The target is the transcription regulator PadR N-terminal domain-containing protein from Vibrio.

Target sequence: MSLRYVILTYLNEKPHTGYSVTKAINSSHYWSAVIQQTYREIKSLQKEGWIEEQTDSQPRGNAFTITELGKQALITWLSTPVSTSENRDTFCIKLANNSLAPTELSNELERSIKAAYKAAKQYEIHLKQPHLTTIQTLTLKKRLAEVQLNLAWYQEVKEKLC

Starting minibinder sequence: SNYYRRRMRRLLRQMIRVARQVLAAGEVSGRTARKIRRQIRRMRRFLRHGGSIDVLFAVGDKIFMIQPDHPDNPLFQRLGNLAAQLLKVLSEMD

Modelled complex:
């Protein structure tokens, strides 16, 4: 559902092919996308008239830009409430069943702790890069804080479920 | 690496075969058929003479973006899936 508005956000900034917008999305720390889904959404957006093919060819394919209709759809979506915190945590559900597979869940917890340390280090490095926009900096700070929160939680789970 | 190059070449051969089956079925417009034939020529040229991977990115993009008259056609679905796989393999080489 939200992927189409993520695509519109990037196409509003500059023209993209399905490939280049997928790369831009996956580099952003805002969202992640699979290339097949991105291309499917682009076909749908074009059919609805929300994007249009750019007249100048690009070496790697058909580039698109947002139309006025697409801009209006994006603006409408921006006015909807943010739907967050649906309390869908796969790891919490698995850990509720810890007695059924304690070794497997302990192994997953250790992998999660290691991954959290690595992710935190990468976010700290990215925050030192020059020319970040204000929202890019705030987003990276949010990602770092989320990873640090998760790390603290994983360590408490390890302590109390062992 | 040799793994991705080898897989890319296999995908191109598969795409040519399936694209020809789509043309032989006769269920595409003249305009769509011309688009498909052009991409077949580009893939064959690359297999014989090499070239820039930009051409192959364009092939995958243009094939995937075809709007077929019969979207449920299994041959079109197969061709689209191969184009997506090509784009993925090319991204690993890029």
């Amino acid at each position: 559902m939200s992927l189409r508005y993520v695509i519109l956000t990037y196409l509003n900034e500059k023209p993209h092919t399905g490939y280049s917008v997928t790369k831009a999305i996956n580099s952003s720390h805002y969202w992640s996308a699979v290339i097949q889904q991105t291309y499917r959404e682009i076909k749908s957006l074009q059919k609805e008239g929300w994007i249009e093919e750019q007249t100048d060819s690009q070496p790697r394919g058909n580039a698109f830009t947002i139309t006025e209709l697409g801009k209006q759809a994006l603006i409408t979506w921006l006015s909807t409430p943010v739907s967050t915190s649906e309390n869908r945590d796969t790891f919490c559900i698995k850990l509720a069943n810890n007695s059924l597979a304690p070794t497997e869940l302990s192994n997953e917890l250790e992998r999660s702790i290691k991954a959290a340390y690595k992710a935190a280090k990468q976010y700290e490095i990215h925050l030192k890069q020059p020319h970040l926009t204000t929202i890019q900096t705030l987003t990276l700070k949010k990602r770092l804080a989320e990873v640090q929160l998760n790390l603290a939680w994983y360590q408490e789970v390890k302590e109390k479920l062992c | 690496s040799n793994y991705y190059r080898r897989r890319m070449r296999r995908l191109l051969r598969q795409m040519i075969r399936v694209a020809r089956q789509v043309l032989a079925a006769g269920e595409v417009s003249g305009r769509t058929a011309r688009k498909i034939r052009r991409q077949i020529r580009r893939m064959r040229r690359f297999l014989r003479h090499g070239g820039s991977i930009d051409v192959l990115f364009a092939v995958g993009d243009k094939i995937f973006m075809i709007q077929p008259d019969h979207p449920d056609n299994p041959l079109f679905q197969r061709l689209g899936n191969l184009a997506a796989q090509l784009l993925k393999v090319l991204s690993e080489m890029d």

All structures and effects on binding described here are computed by a model rather than measured.

## Round 1: R48E

R48E reverses the charge of Arg48, which sits on the binder's second helix and makes no lasting contact with the target. In this model, the substitution appears to leave binding no better or worse. Glu48 also stays clear of the target, which probably explains the indifference. The starting design is retained.

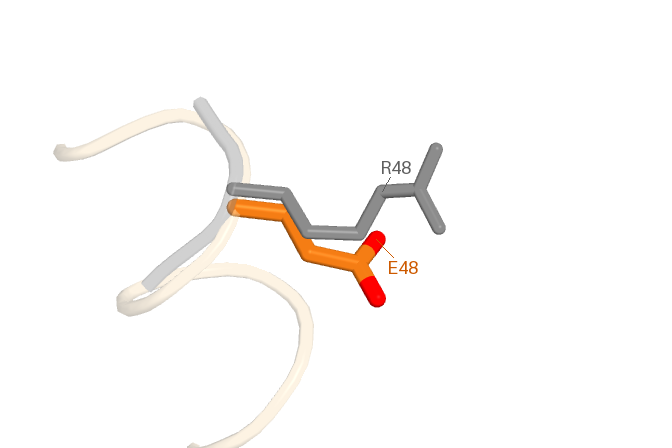
R48E, with the old side chain gray and the new one orange; target residues, blue in close-ups, are too distant to appear here. Only one of the repeated predictions is pictured each time, with dashes for its possible hydrogen bonds; the text follows the consensus of the predictions, so the two can differ.

## Round 2: D94I

The binder's last residue, Asp94, lies in a loop and forms a salt bridge with target Arg60. D94I makes it hydrophobic. Think of this as a large predicted downgrade to binding. The model cannot place the variant reliably, so the cause is uncertain, though a greasy side chain may be unwelcome beside a charged arginine.

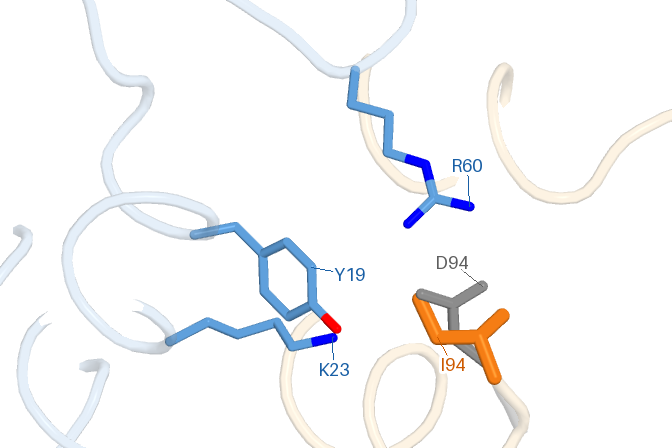
D94I laid onto the earlier pose, with target Tyr19, Lys23 and Arg60.

## Round 3: D94Q

D94Q replaces the same salt-bridging aspartate with a longer, neutral amide. Carrying it, the binder is predicted to be impaired relative to the best design so far. Gln94 still reaches target Arg60 through a hydrogen bond, which may be a poorer way to engage that residue than a charge pair. Asp94 stays.

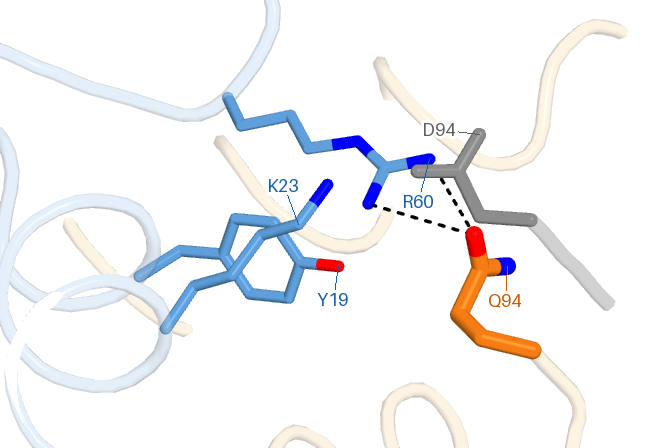
D94Q beside target Tyr19, Lys23 and Arg60.

## Round 4: F57Y

F57Y adds a hydroxyl to Phe57, on the binder's third helix, whose ring rests against target Tyr19 and Arg60. Under this substitution, predicted affinity goes up, and Tyr57 is carried forward. It keeps both partners, while binder Ala58 loses touch with that arginine. A ring with a polar tip may suit these partly polar neighbours, but no new hydrogen bond appears to explain the gain.

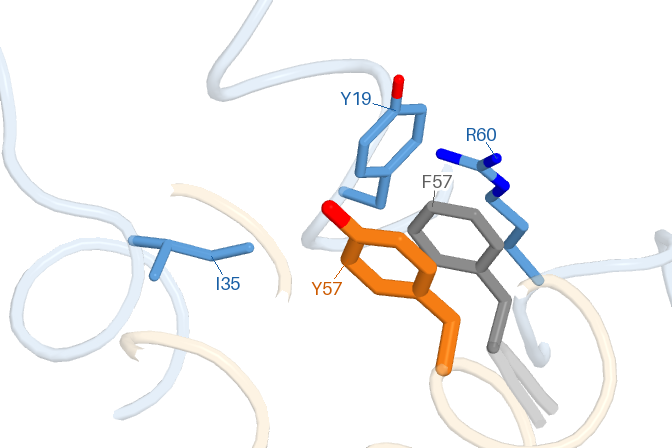
F57Y with target Tyr19, Ile35 and Arg60.

## Round 5: M65G

M65G removes the side chain of Met65, on the binder's third helix, which nestles among the target's Tyr39, Ile42, Lys43 and Phe64. In this model, the binder appears far worse at binding, and no dependable pose emerges. Glycine probably costs twice, emptying a hydrophobic contact and making the helix more flexible.

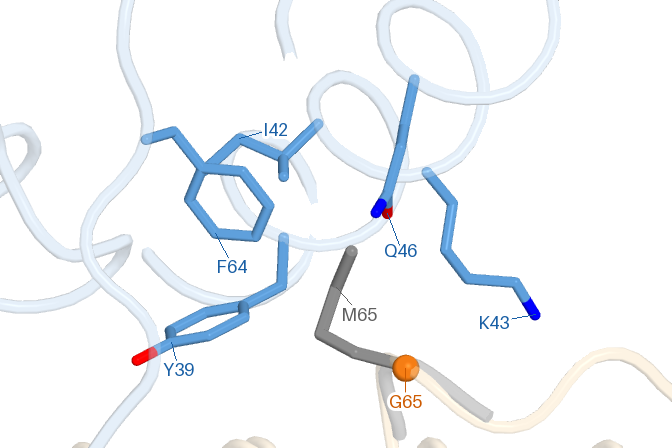
M65G with target Tyr39, Ile42, Lys43, Gln46 and Phe64.

## Round 6: D61T+M65F+A84N

D61T shortens the reach of binder Asp61, which hydrogen-bonds to target Tyr39 and the backbone of target Asn62. M65F puts a rigid ring in the methionine's site, and A84N enlarges a fourth-helix alanine touching target Gln36. Think of the trio as a severe downgrade to modelled binding. With no trustworthy pose, lost hydrogen bonds and crowding are both plausible, and no single substitution can be blamed.

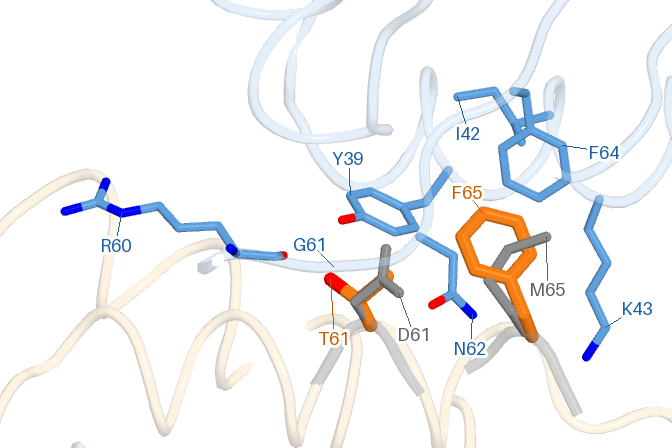
M65F and D61T laid onto the earlier pose, near target Tyr39, Lys43, Asn62 and Phe64.

## Round 7: D54S+F64D+Q67N

D54S+F64D+Q67N alters the binder's third helix, where Asp54 pairs with target Arg60, Phe64 lies against target Tyr39, Arg40 and Lys43, and Gln67 touches that lysine too. Carrying these, the binder is greatly impaired in predicted binding. It docks differently: Ser54 hydrogen-bonds to target Gln36, Asp64 to target Tyr19, and Asn67 has no regular partner. Losing a salt bridge and a ring together may undo the original arrangement.

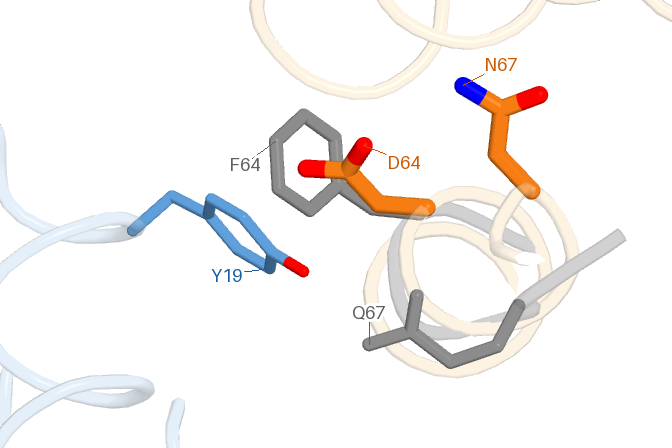
F64D and Q67N, with the old binder laid onto the new pose and target Tyr19 drawn.

## Round 8: D94S

D94S trades the binder's terminal aspartate, still paired with target Arg60, for a small polar residue. Computed affinity goes up, making this the best design so far. Ser94 has no persistent target contact, and the pose shifts. Binder Ala58 regains target Arg60, while binder Phe64 leaves target Arg40 and Lys43 for Ile35 and Gln36. The gain may come from this reseating, and the terminal salt bridge appears dispensable.

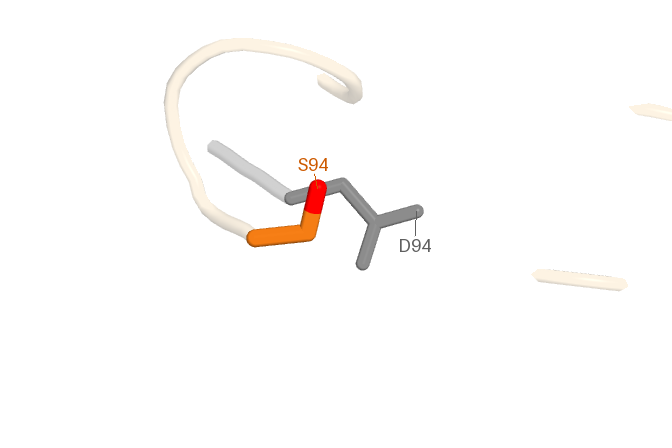
D94S, with the old binder laid onto the new pose and no target residue near enough to draw.

## Round 9: D54L+A58D+F64M

D54L+A58D+F64M changes two binder residues contacting target Arg60, along with the ring now resting on target Ile35, Gln36 and Tyr39. In this model, the combination leaves binding far worse. Leu54 touches the arginine without a salt bridge, Asp58 only grazes target Pro59 and Gly61, and Met64 misses target Ile35. The relocated acid apparently cannot replace the lost charge pair, although the three effects are not separable.

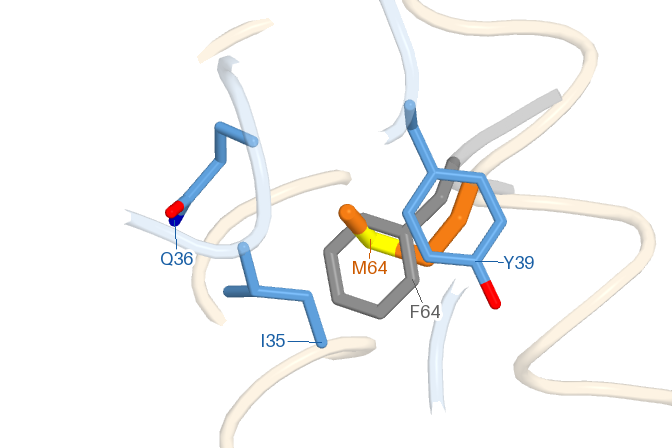
F64M with target Ile35, Gln36 and Tyr39.

## Round 10: F64L

F64L swaps the binder's ring on target Ile35, Gln36 and Tyr39 for a smaller hydrophobic side chain. Think of it as roughly neutral for predicted binding. Leu64 keeps only the tyrosine of those three, but its backbone hydrogen-bonds to target Lys43, and binder Ala84 picks up target Ile35. Gains and losses seem to balance, and the binder keeps Phe64.

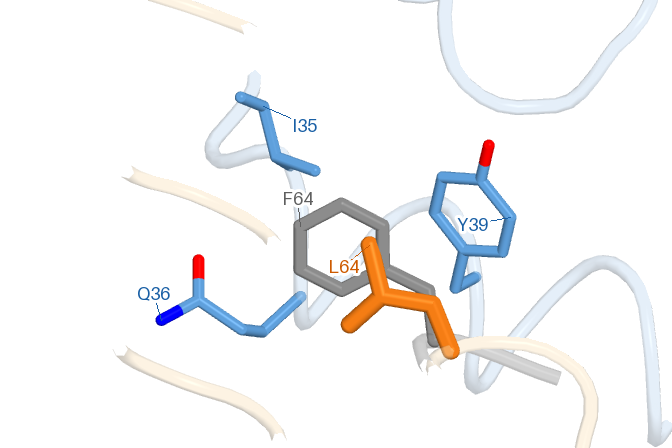
F64L with target Ile35, Gln36 and Tyr39.

## Round 11: M65G

M65G is now made in the shifted pose, where binder Met65 contacts the target's Tyr39, Lys43 and Phe64. Carrying it, the binder is predicted to be badly impaired relative to the best design so far. Again the model finds no convincing placement, suggesting that both poses depend on the methionine's packing, its support of the helix, or both.

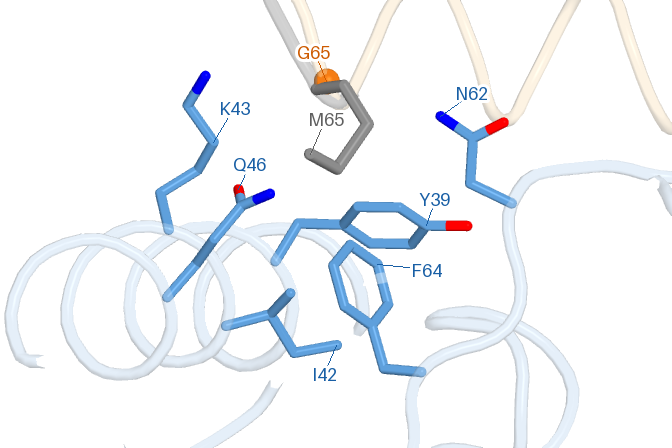
M65G laid onto the earlier pose, near target Tyr39, Ile42, Lys43 and Phe64.

## Round 12: A58W+P68A+S94D

A58W enlarges binder Ala58, beside target Arg60. P68A replaces a third-helix proline touching target Arg40 and Lys43, and S94D returns an acid to the unengaged terminus. Under these substitutions, predicted affinity goes up, and all three are carried forward.

Trp58 spreads across the target loop at Ser57, Arg60 and Gly61, Ala68 keeps the proline's partners, and Asp94 restores its salt bridge. Broader packing, a residue friendlier to helices and the charge pair could each contribute, but none is tested alone in this design.

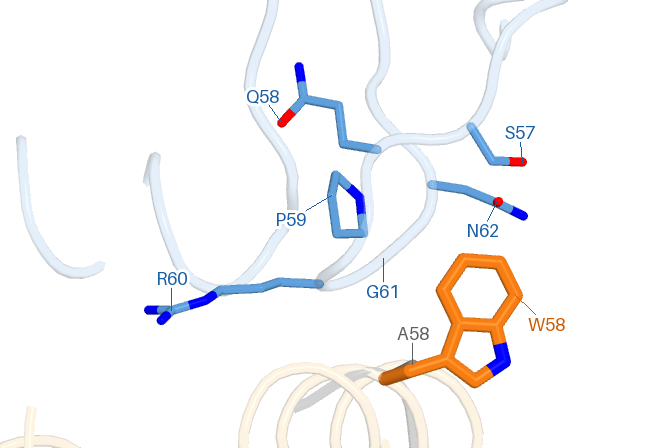
A58W with the target residues from Ser57 to Asn62.

## Round 13: A68D

A68D introduces an acid where binder Ala68 meets target Arg40 and Lys43. In this model, it appears to leave the binder worse at binding. Asp68 touches both basic residues without forming a salt bridge, and binder Lys62 loses its hydrogen bond to target Asn62. Nearby opposite charges are no guarantee of benefit: the aspartate may shed water without gaining a well-aligned partner.

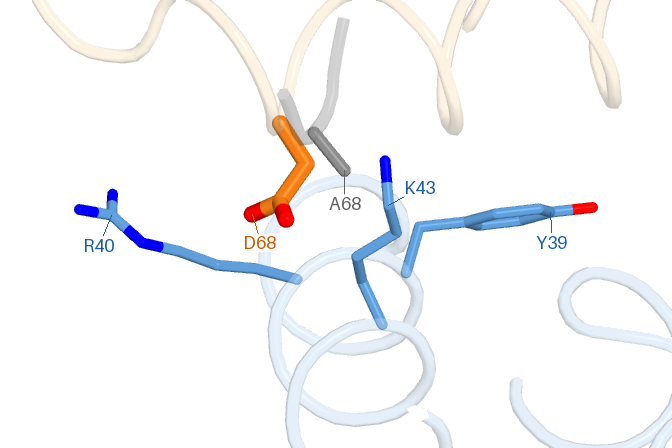
A68D with target Tyr39, Arg40 and Lys43.

## Round 14: D54H+F64Y+G80N

D54H replaces an acid paired with target Arg60, and F64Y adds a hydroxyl to the binder's ring on target Ile35, Gln36 and Tyr39. G80N enlarges a fourth-helix glycine that just brushes target Gln36. Think of the set as a major predicted downgrade. No reliable pose is available to explain it, though the loss of binder Asp94's fellow arginine partner, Asp54, echoes rounds 7 and 9.

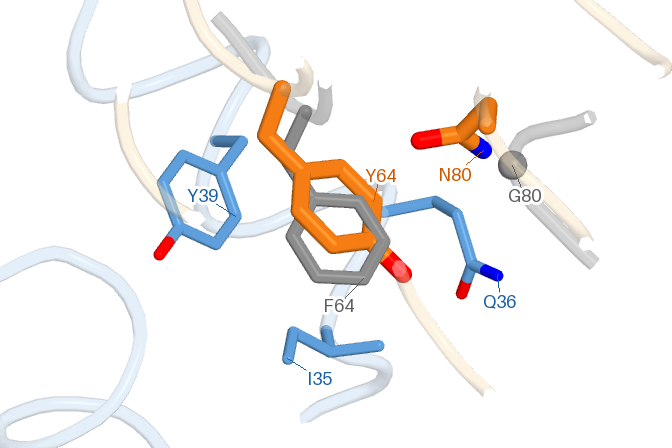
F64Y and G80N with target Ile35, Gln36 and Tyr39.

## Round 15: F64L

F64L returns in the design containing Trp58, where binder Phe64 still covers target Ile35, Gln36 and Tyr39. Carrying it, the binder is essentially unchanged in modelled binding, and the substitution is not kept. Leu64 holds target Ile35 and Tyr39, suggesting that hydrophobic contact matters more here than aromaticity.

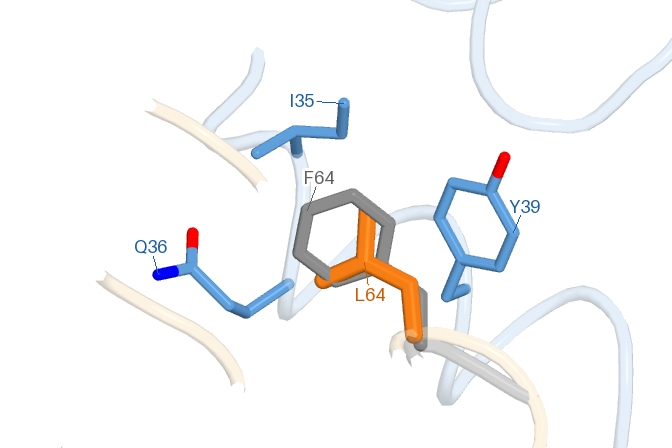
F64L beside target Ile35, Gln36 and Tyr39.

## Round 16: D61A+F64Y+L87Y

D61A removes the binder carboxylate at a position bonded to target Tyr39 and Asn62. F64Y modifies the ring beside target Ile35, and L87Y enlarges a fourth-helix leucine touching target Tyr19. Predicted affinity goes down sharply. The pose shifts and both new tyrosines reach extra target residues, but Ala61 trades the aspartate's hydrogen bonds for a backbone bond to target Tyr19, and binder Lys62 releases target Asn62. Extra packing may not repay that lost polar network.

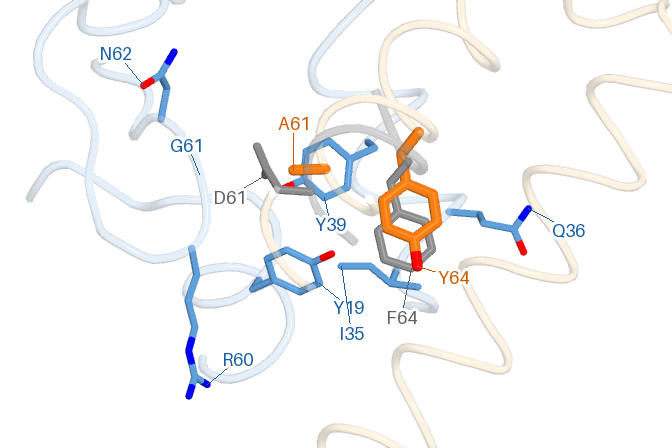
F64Y and D61A near target Tyr19, Ile35, Tyr39 and Asn62.

## Round 17: F64Q

F64Q puts a polar amide where the binder's ring meets target Ile35, Gln36 and Tyr39. In this model, it appears to weaken binding. Gln64 retains only the tyrosine, and binder Asn81 loses its hydrogen bond to target Gln36, although binder Trp58 gains loop contacts. Since leucine is tolerated here, reduced hydrophobicity is a likely cause.

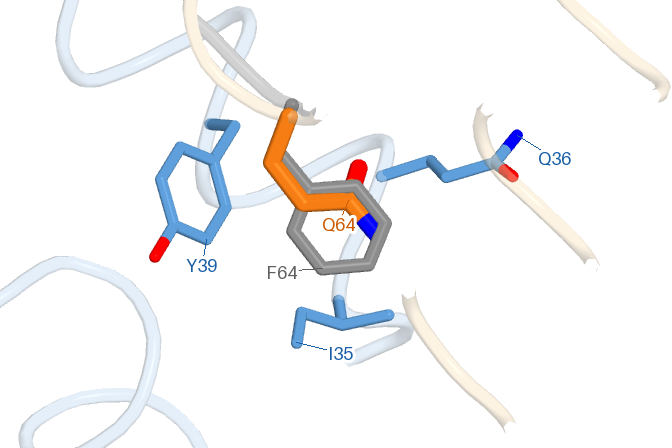
F64Q with target Ile35, Gln36 and Tyr39.

## The final design and the target's preferences

The best design overall comes from round 12. It differs from the start by F57Y+A58W+P68A, with position 94 back at aspartate, and is predicted to bind far better, with a confidently modelled interface.

Final sequence: SNYYRRRMRRLLRQMIRVARQVLAAGEVSGRTARKIRRQIRRMRRFLRHGGSIDVLYWVGDKIFMIQADHPDNPLFQRLGNLAAQLLKVLSEMD

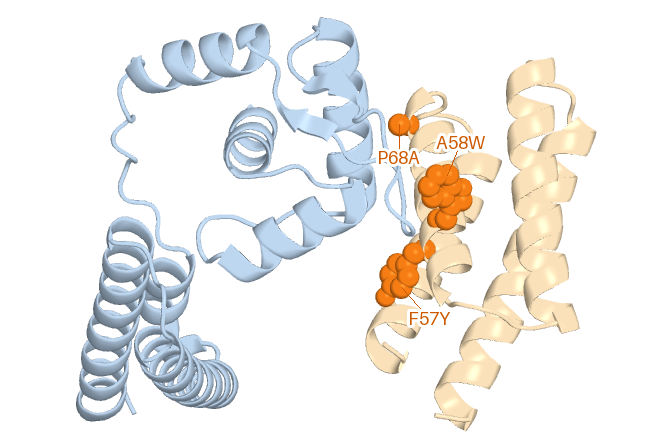
The final complex, with the target pale blue, the binder pale orange and side chains that differ from the start as orange spheres.

The predictions favor a binder whose third helix spans two target surfaces. At the target's Arg60 loop, they favor acids and aromatics: binder Asp54 pairs with the arginine, while Tyr57 and Trp58 lie against it. Of these, only Tyr57 is tested alone. Binder Asp94 adds another salt bridge, but serine also serves there, unlike glutamine or isoleucine.

Along the target helix bearing Ile35, Tyr39 and Lys43, they favor hydrophobic binder residues: phenylalanine or leucine at 64, methionine at 65, and alanine over aspartate at 68. Between the two surfaces, binder Asp61 and Lys62 supply hydrogen bonds.

The predictions argue against glycine at binder position 65 and glutamine at 64. Every combination replacing binder Asp54 or Asp61 also fares far worse, so both are prudent to keep, although neither is changed in isolation.